The target is the putative N-acetyltransferase YvbK from Gammaproteobacteria.

Target sequence: MQFIEVKSSQIPLDLLLEADPSEASISSYLSESWCFSALDNERILAACIVKPEPQNLAEIFNVSVYPELQGRGIGSQLLKSVLSQLPSKGITRVELGTGTFGYQLTYYQRLGFRVDSIIKDHFLLNYPEPIYENGIQHKDMLRLYAQI

Starting nanobody, numbered sequentially along the chain: QLQLQESGPGLVKPSETLSLTCTVSGGSVSSAGYLWGWIRQPPGKGLEWIGHINHLERTLYNPSLENRVTISVDTSKNQFSLKLSSVTAADTAVYYCARGNIFRARLFGDRFYYRGQGTLVTVSS

Computed backbone of the complex, before any changes:
Amino acid sequence: MQFIEVKSSQIPLDLLLEADPSEASISSYLSESWCFSALDNERILAACIVKPEPQNLAEIFNVSVYPELQGRGIGSQLLKSVLSQLPSKGITRVELGTGTFGYQLTYYQRLGFRVDSIIKDHFLLNYPEPIYENGIQHKDMLRLYAQI
Amino acid sequence: QLQLQESGPGLVKPSETLSLTCTVSGGSVSSAGYLWGWIRQPPGKGLEWIGHINHLERTLYNPSLENRVTISVDTSKNQFSLKLSSVTAADTAVYYCARGNIFRARLFGDRFYYRGQGTLVTVSS
């Protein structure tokens, strides 16, 4: 399995929808972003979309793994690889947003991310339809950061 | 290249409505992932966030101003606007239109906003 940067056109939309249910949202950040992938024999298994921002900051917008491949550490390995590559691109701080519940909080914190702040009503305001996980509606976004 | 240009009257009488328009070029007010907002700087003070509107035309306003503020978008002209009602001398400021992203909007201050040049609005009788 290889962890490489690819063109955004190479990443299947159905993969990105695993982490972000809004195609409109995905389209908004996919351009002008670095796109990283986990590949096995030329098949993309996972993706990580990172957008550079001013002041040596990068935003991780999407970390996705196909459902049948989840729970095998592929997403964590990809994200570790991405974080190791960002300093050579001039990045000193990485940020991301996630829901206030769900298994991703543990994975991000194991990688050195910490809670920065909260954006109240983020999912209520910025998505046309309610987003549910385990029967609970996502409302607020936690902002996480890591210094690298 | 994204460009934002403020337009509107530079002088507004007390109790009237301040009205400004921001013309966007090199980008679209309809694009998902962005916030289109207004920030002001009163003389001798820091930047104050007024509010913003997203591609779904949903708004969030500074609670201290929310009873007097309306932000709207005109997609056919690629513009967004500010109306601030019942103005007083305290509303005298340089007003900026700005673009942010939906992941970094804050109630106060401006983080990662791309701003116009600003326009001075004086409230005076």

All structures and binding changes here come from a computational model that scores predicted interfaces, and none is measured.

## Trial 1: R106Y

Q: What does R106Y do in the binder's CDR3 loop?

A: Computed binding is essentially unchanged. R106 forms a salt bridge with target D116, while tyrosine finds no lasting contact, so the bridge appears dispensable. The starting design remains the parent sequence, the running best on which each trial builds.

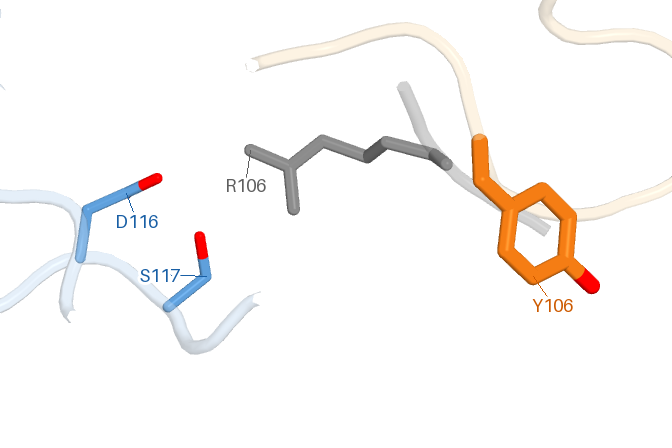
R106Y near target D116 and S117, with the old side chain gray, the new one orange and target residues blue. In every panel, a dashed line is a polar contact in that particular model; only those that persist from model to model count as bonds in the text.

## Trial 2: L35Y, N101I, Y114F

Q: How does L35Y in CDR1 fare with N101I and Y114F in CDR3?

A: Predicted affinity is lower. Beforehand, L35 only grazes target N126, N101 brushes target E53, and Y114 has no consistent partner. The variant cannot be placed reliably, and those sparse contacts do not explain the loss.

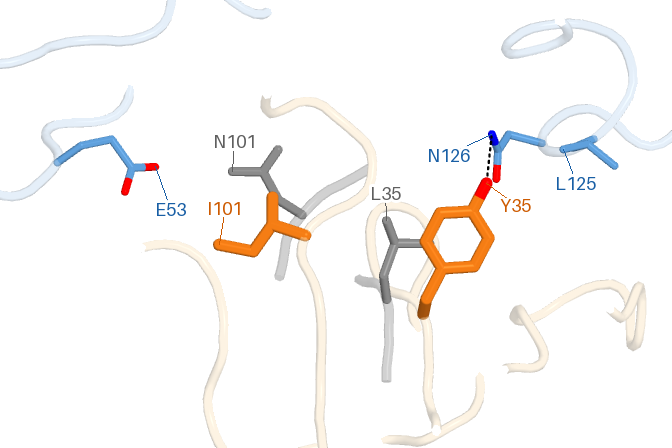
N101I and L35Y beside target E53, L125 and N126.

## Trial 3: Y34H, R58L, I102V

Q: What happens when Y34H, R58L and I102V change all three binding loops?

A: Computed binding goes down. In the parent sequence, Y34 hydrogen-bonds to target K51, R58 hydrogen-bonds to the target backbone at L124, L125 and Y127, and I102 rests against target H122 and N126. Leucine cannot supply arginine's side-chain hydrogen bonds, a plausible cost, but the new pose is uncertain and no substitution is isolated.

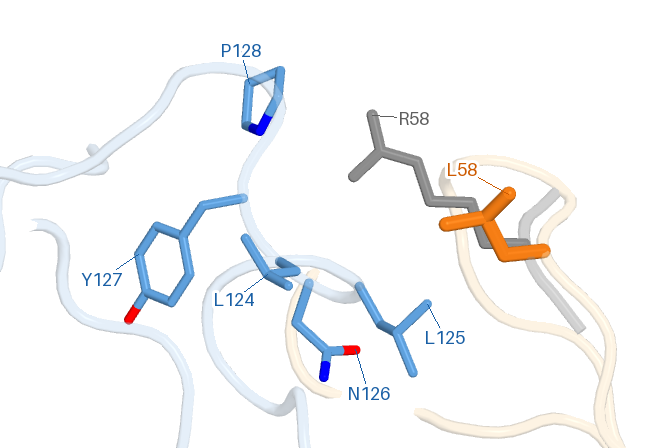
R58L beside target residues L124 through P128.

## Trial 4: Y34R, R58W

Q: What about Y34R in CDR1 with R58W in CDR2?

A: The pair is inferior by the score. With no dependable pose, the reasons are inferences: R34 may repel target K51, and rigid tryptophan may miss the backbone oxygens that R58 reaches.

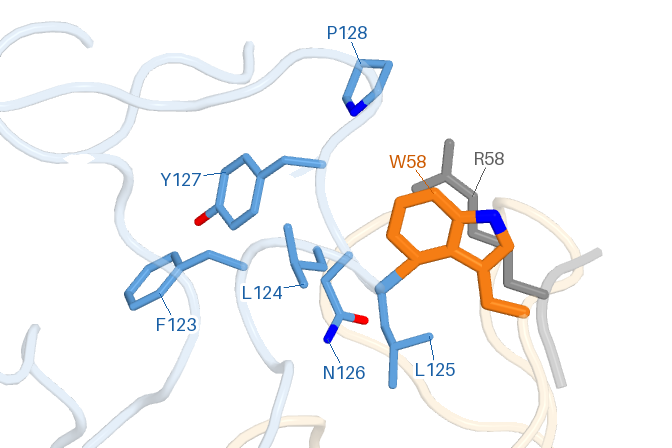
R58W beside target residues F123 through P128.

## Trial 5: F103G, A105Q, R106N

Q: How does CDR3 respond to F103G, A105Q and R106N?

A: Predicted affinity holds about level, and the parent sequence stays. Glycine keeps the backbone hydrogen bond to target R143 but gives up F103's packing against target F61, H122 and M141. Binder I102 also stops packing against H122, N106 loses the bridge to target D116, and position 105 still only skims target I119. A new salt bridge from binder R104 to target E53 may offset these losses.

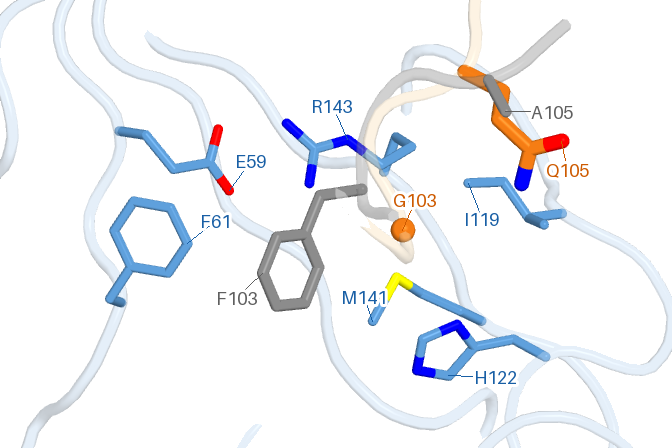
F103G and A105Q near target F61, I119, H122, M141 and R143.

## Trial 6: L56D, I102V

Q: What follows from L56D in CDR2 and I102V in CDR3?

A: Computed binding drops. L56 lies against target N126, Y127 and P128, where a charged aspartate may be costly to bury. Valine also shortens the side chain that meets target H122 and N126. Either could matter, but the variant's placement is unresolved.

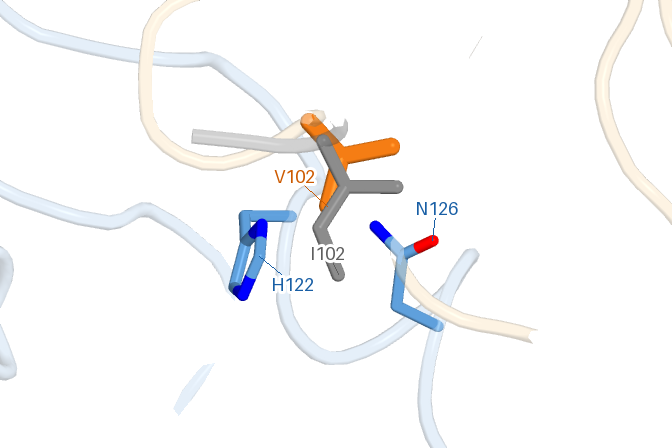
I102V beside target H122 and N126.

## Trial 7: F103R

Q: What does F103R do alone in CDR3?

A: Predicted affinity is higher, and this variant becomes the parent sequence. Arginine keeps the packing against target F61 and M141, though not H122, and adds a salt bridge to target E59 and a hydrogen bond to the backbone of target I60. Its long hydrocarbon stem and charged tip seem to suit this partly greasy, partly acidic patch, despite the nearby positive charge of target R143.

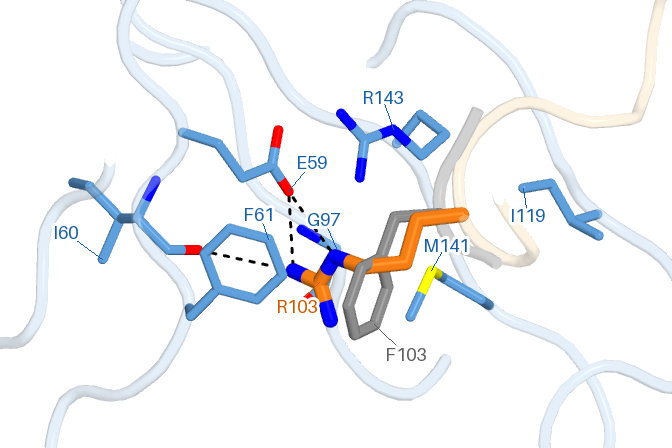
F103R among target E59, I60, F61, M141 and R143.

## Trial 8: A32S, R58Y

Q: Where do A32S in CDR1 and R58Y in CDR2 leave the design?

A: It is far inferior by the score. In the parent sequence, A32 nestles against target A24 and its backbone hydrogen-bonds to target S28. Serine adds polarity there, while tyrosine probably cannot reproduce R58's bonds to the target backbone. No trustworthy pose is available to check either idea.

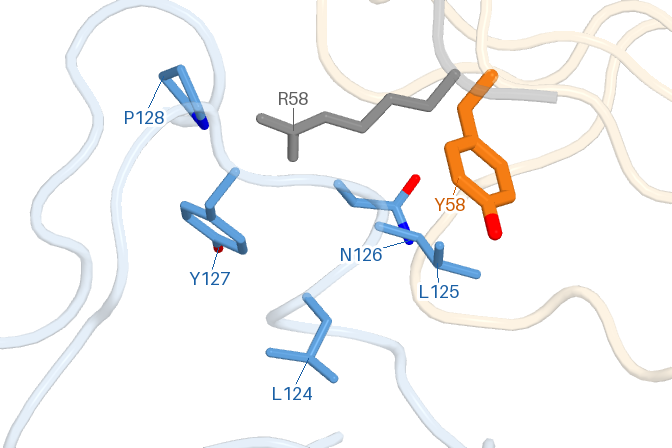
R58Y beside target residues L124 through P128.

## Trial 9: N54Y, R103M, R104N

Q: What is the effect of N54Y in CDR2 with R103M and R104N in CDR3?

A: Computed binding goes down sharply. The CDR3 substitutions remove the charges that pair R103 with target E59 and R104 with target E53, E59 and E95. Tyrosine also replaces the compact N54, which hydrogen-bonds to the backbone of target L125. Lost attraction and crowding are both plausible, though the new geometry is uncertain.

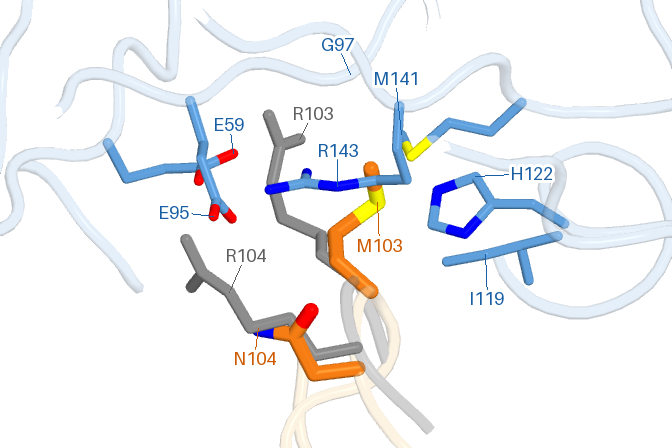
R103M and R104N, laid onto the earlier design's pose, near target E59, E95, M141 and R143.

## Trial 10: L35I, R104H

Q: How do L35I in CDR1 and R104H in CDR3 perform together?

A: The pair is superior by the score, and both substitutions carry forward. The contacts do not explain why. Neither residue at binder position 35 engages the target steadily, and histidine trades R104's salt bridges for glancing contact with target E59, E95, I119 and R143. Binder R106 also loses a hydrogen bond to target S117.

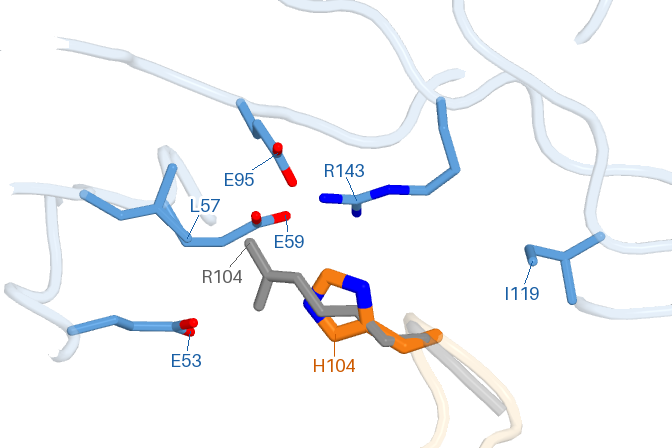
R104H near target E53, E59, E95, I119 and R143.

## Trial 11: H55Y

Q: What does H55Y change in CDR2?

A: Predicted affinity is about the same, so the parent sequence keeps H55. Histidine lightly brushes target N126, whereas tyrosine settles against target A24. That contact alone seems to add little.

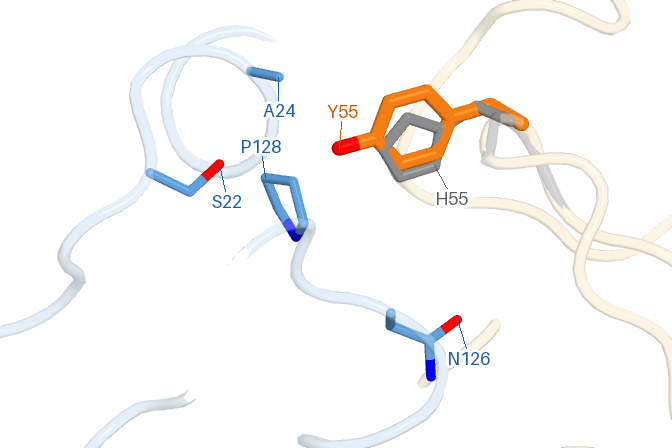
H55Y near target S22, A24, N126 and P128.

## Trial 12: H55Y, I102P, H104R

Q: What if H55Y comes with I102P and H104R in CDR3?

A: Computed binding goes up, and all three substitutions enter the parent sequence. Y55 meets target A24, and R104 regains salt bridges to target E59 and E95, while binder R111 loses its own to E95. Proline sheds isoleucine's packing but preserves the backbone hydrogen bond to target H122, and it may stiffen the loop. H55Y is neutral alone, which points to the CDR3 changes or the combination.

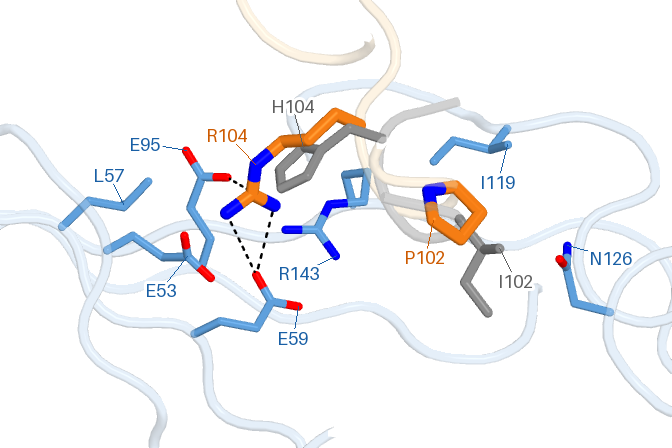
H104R and I102P near target E59, E95, N126 and R143.

## Trial 13: R104Y

Q: How does R104Y fare in CDR3?

A: Predicted affinity is lower. Tyrosine leans on target R143 but forfeits the salt bridges to target E59 and E95. Binder P102 and R111 gain packing, although R111 also approaches the like charge of target R93. Charge pairing may matter in this version of the loop, but trial 10 shows that a design can improve without R104.

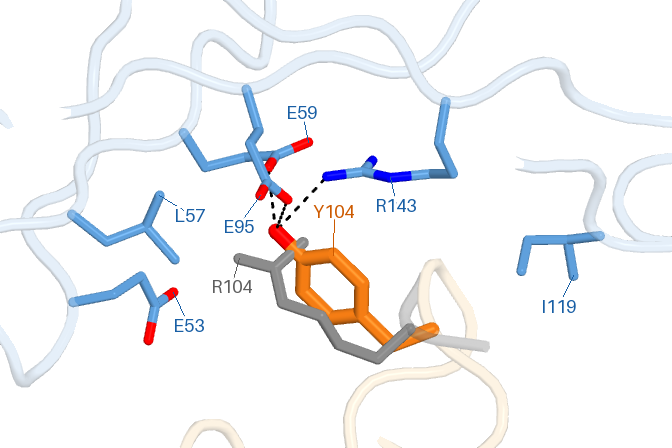
R104Y near target E59, E95 and R143.

## Trial 14: N54M, P102D

Q: What comes of N54M in CDR2 with P102D in CDR3?

A: The variant is far inferior by the score. Methionine cannot make N54's side-chain hydrogen bond to the backbone of target L125, and aspartate swaps proline's constraint for a negative charge near target H122. Both are possible causes, as the model settles on no clear pose.

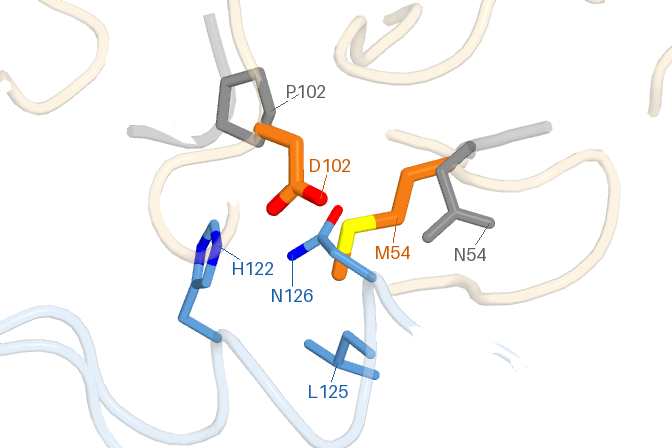
P102D and N54M, laid onto the earlier design's pose, near target H122, L125 and N126.

## Trial 15: P102I, R103F

Q: What happens when P102I and R103F restore the starting residues in CDR3?

A: Predicted affinity is much lower. I102 again contacts target H122 and N126, and F103 sits against target F61, H122 and M141. However, position 103 loses its salt bridge to target E59, and binder Y55 no longer rests on target A24. Together with trial 7, this supports arginine at 103, although proline's share remains unknown.

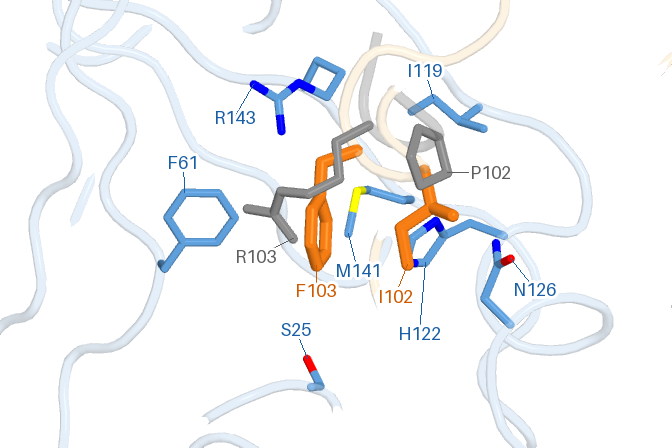
R103F and P102I near target F61, H122, N126, M141 and R143.

## Trial 16: L60R

Q: What does L60R do in CDR2?

A: Computed binding goes down. Arginine retains leucine's contact with target L125 and adds a salt bridge to target D121, so the contacts alone do not account for the decline. The bridge may fail to repay the cost of stripping water from the charges.

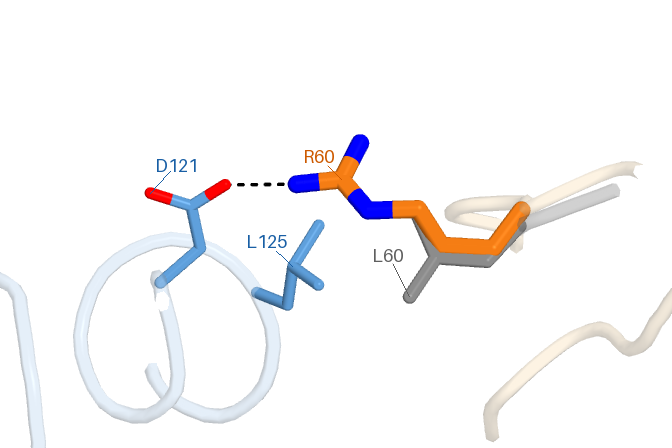
L60R beside target D121 and L125.

## What the predictions favor

The best design comes from trial 12. It differs from the start by L35I, H55Y, I102P and F103R, and its predicted affinity is far higher.

Final sequence: QLQLQESGPGLVKPSETLSLTCTVSGGSVSSAGYIWGWIRQPPGKGLEWIGHINYLERTLYNPSLENRVTISVDTSKNQFSLKLSSVTAADTAVYYCARGNPRRARLFGDRFYYRGQGTLVTVSS

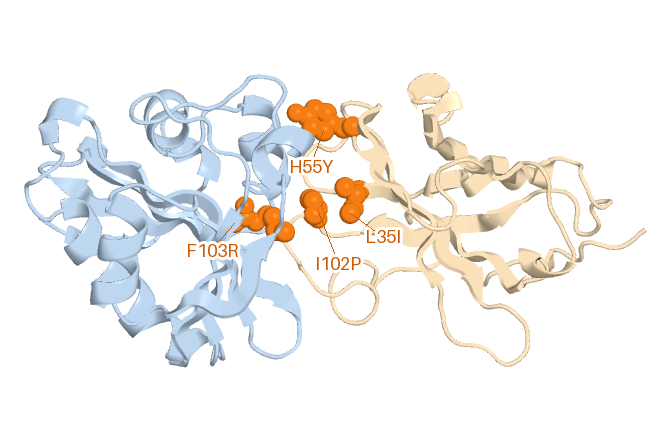
The final complex, with the target pale blue, the binder pale orange and side chains that differ from the start as orange spheres.

In CDR3, the predictions most clearly favor arginine at 103, which can lie against target F61 and M141 while pairing with target E59. Arginine at 104 reaches target E59 and E95 and outscores tyrosine, though its value may depend on its neighbors. Proline fits at 102, where the backbone supplies the hydrogen bond to target H122.

In CDR2, they favor keeping the residues that hold target L124 through P128: hydrogen-bond donors N54 and R58, and hydrophobic L56 and L60. Of these, only L60 is tested alone. Small A32 in CDR1 and aromatic Y55 in CDR2 cover target A24.

The predictions argue against leucine or aromatics at binder position 58, bulky replacements at 54, aspartate at 56 or 102, and arginine at 60. They also do not reward every salt bridge: the one to target D116 appears expendable, and the one to target D121 comes with lower computed binding.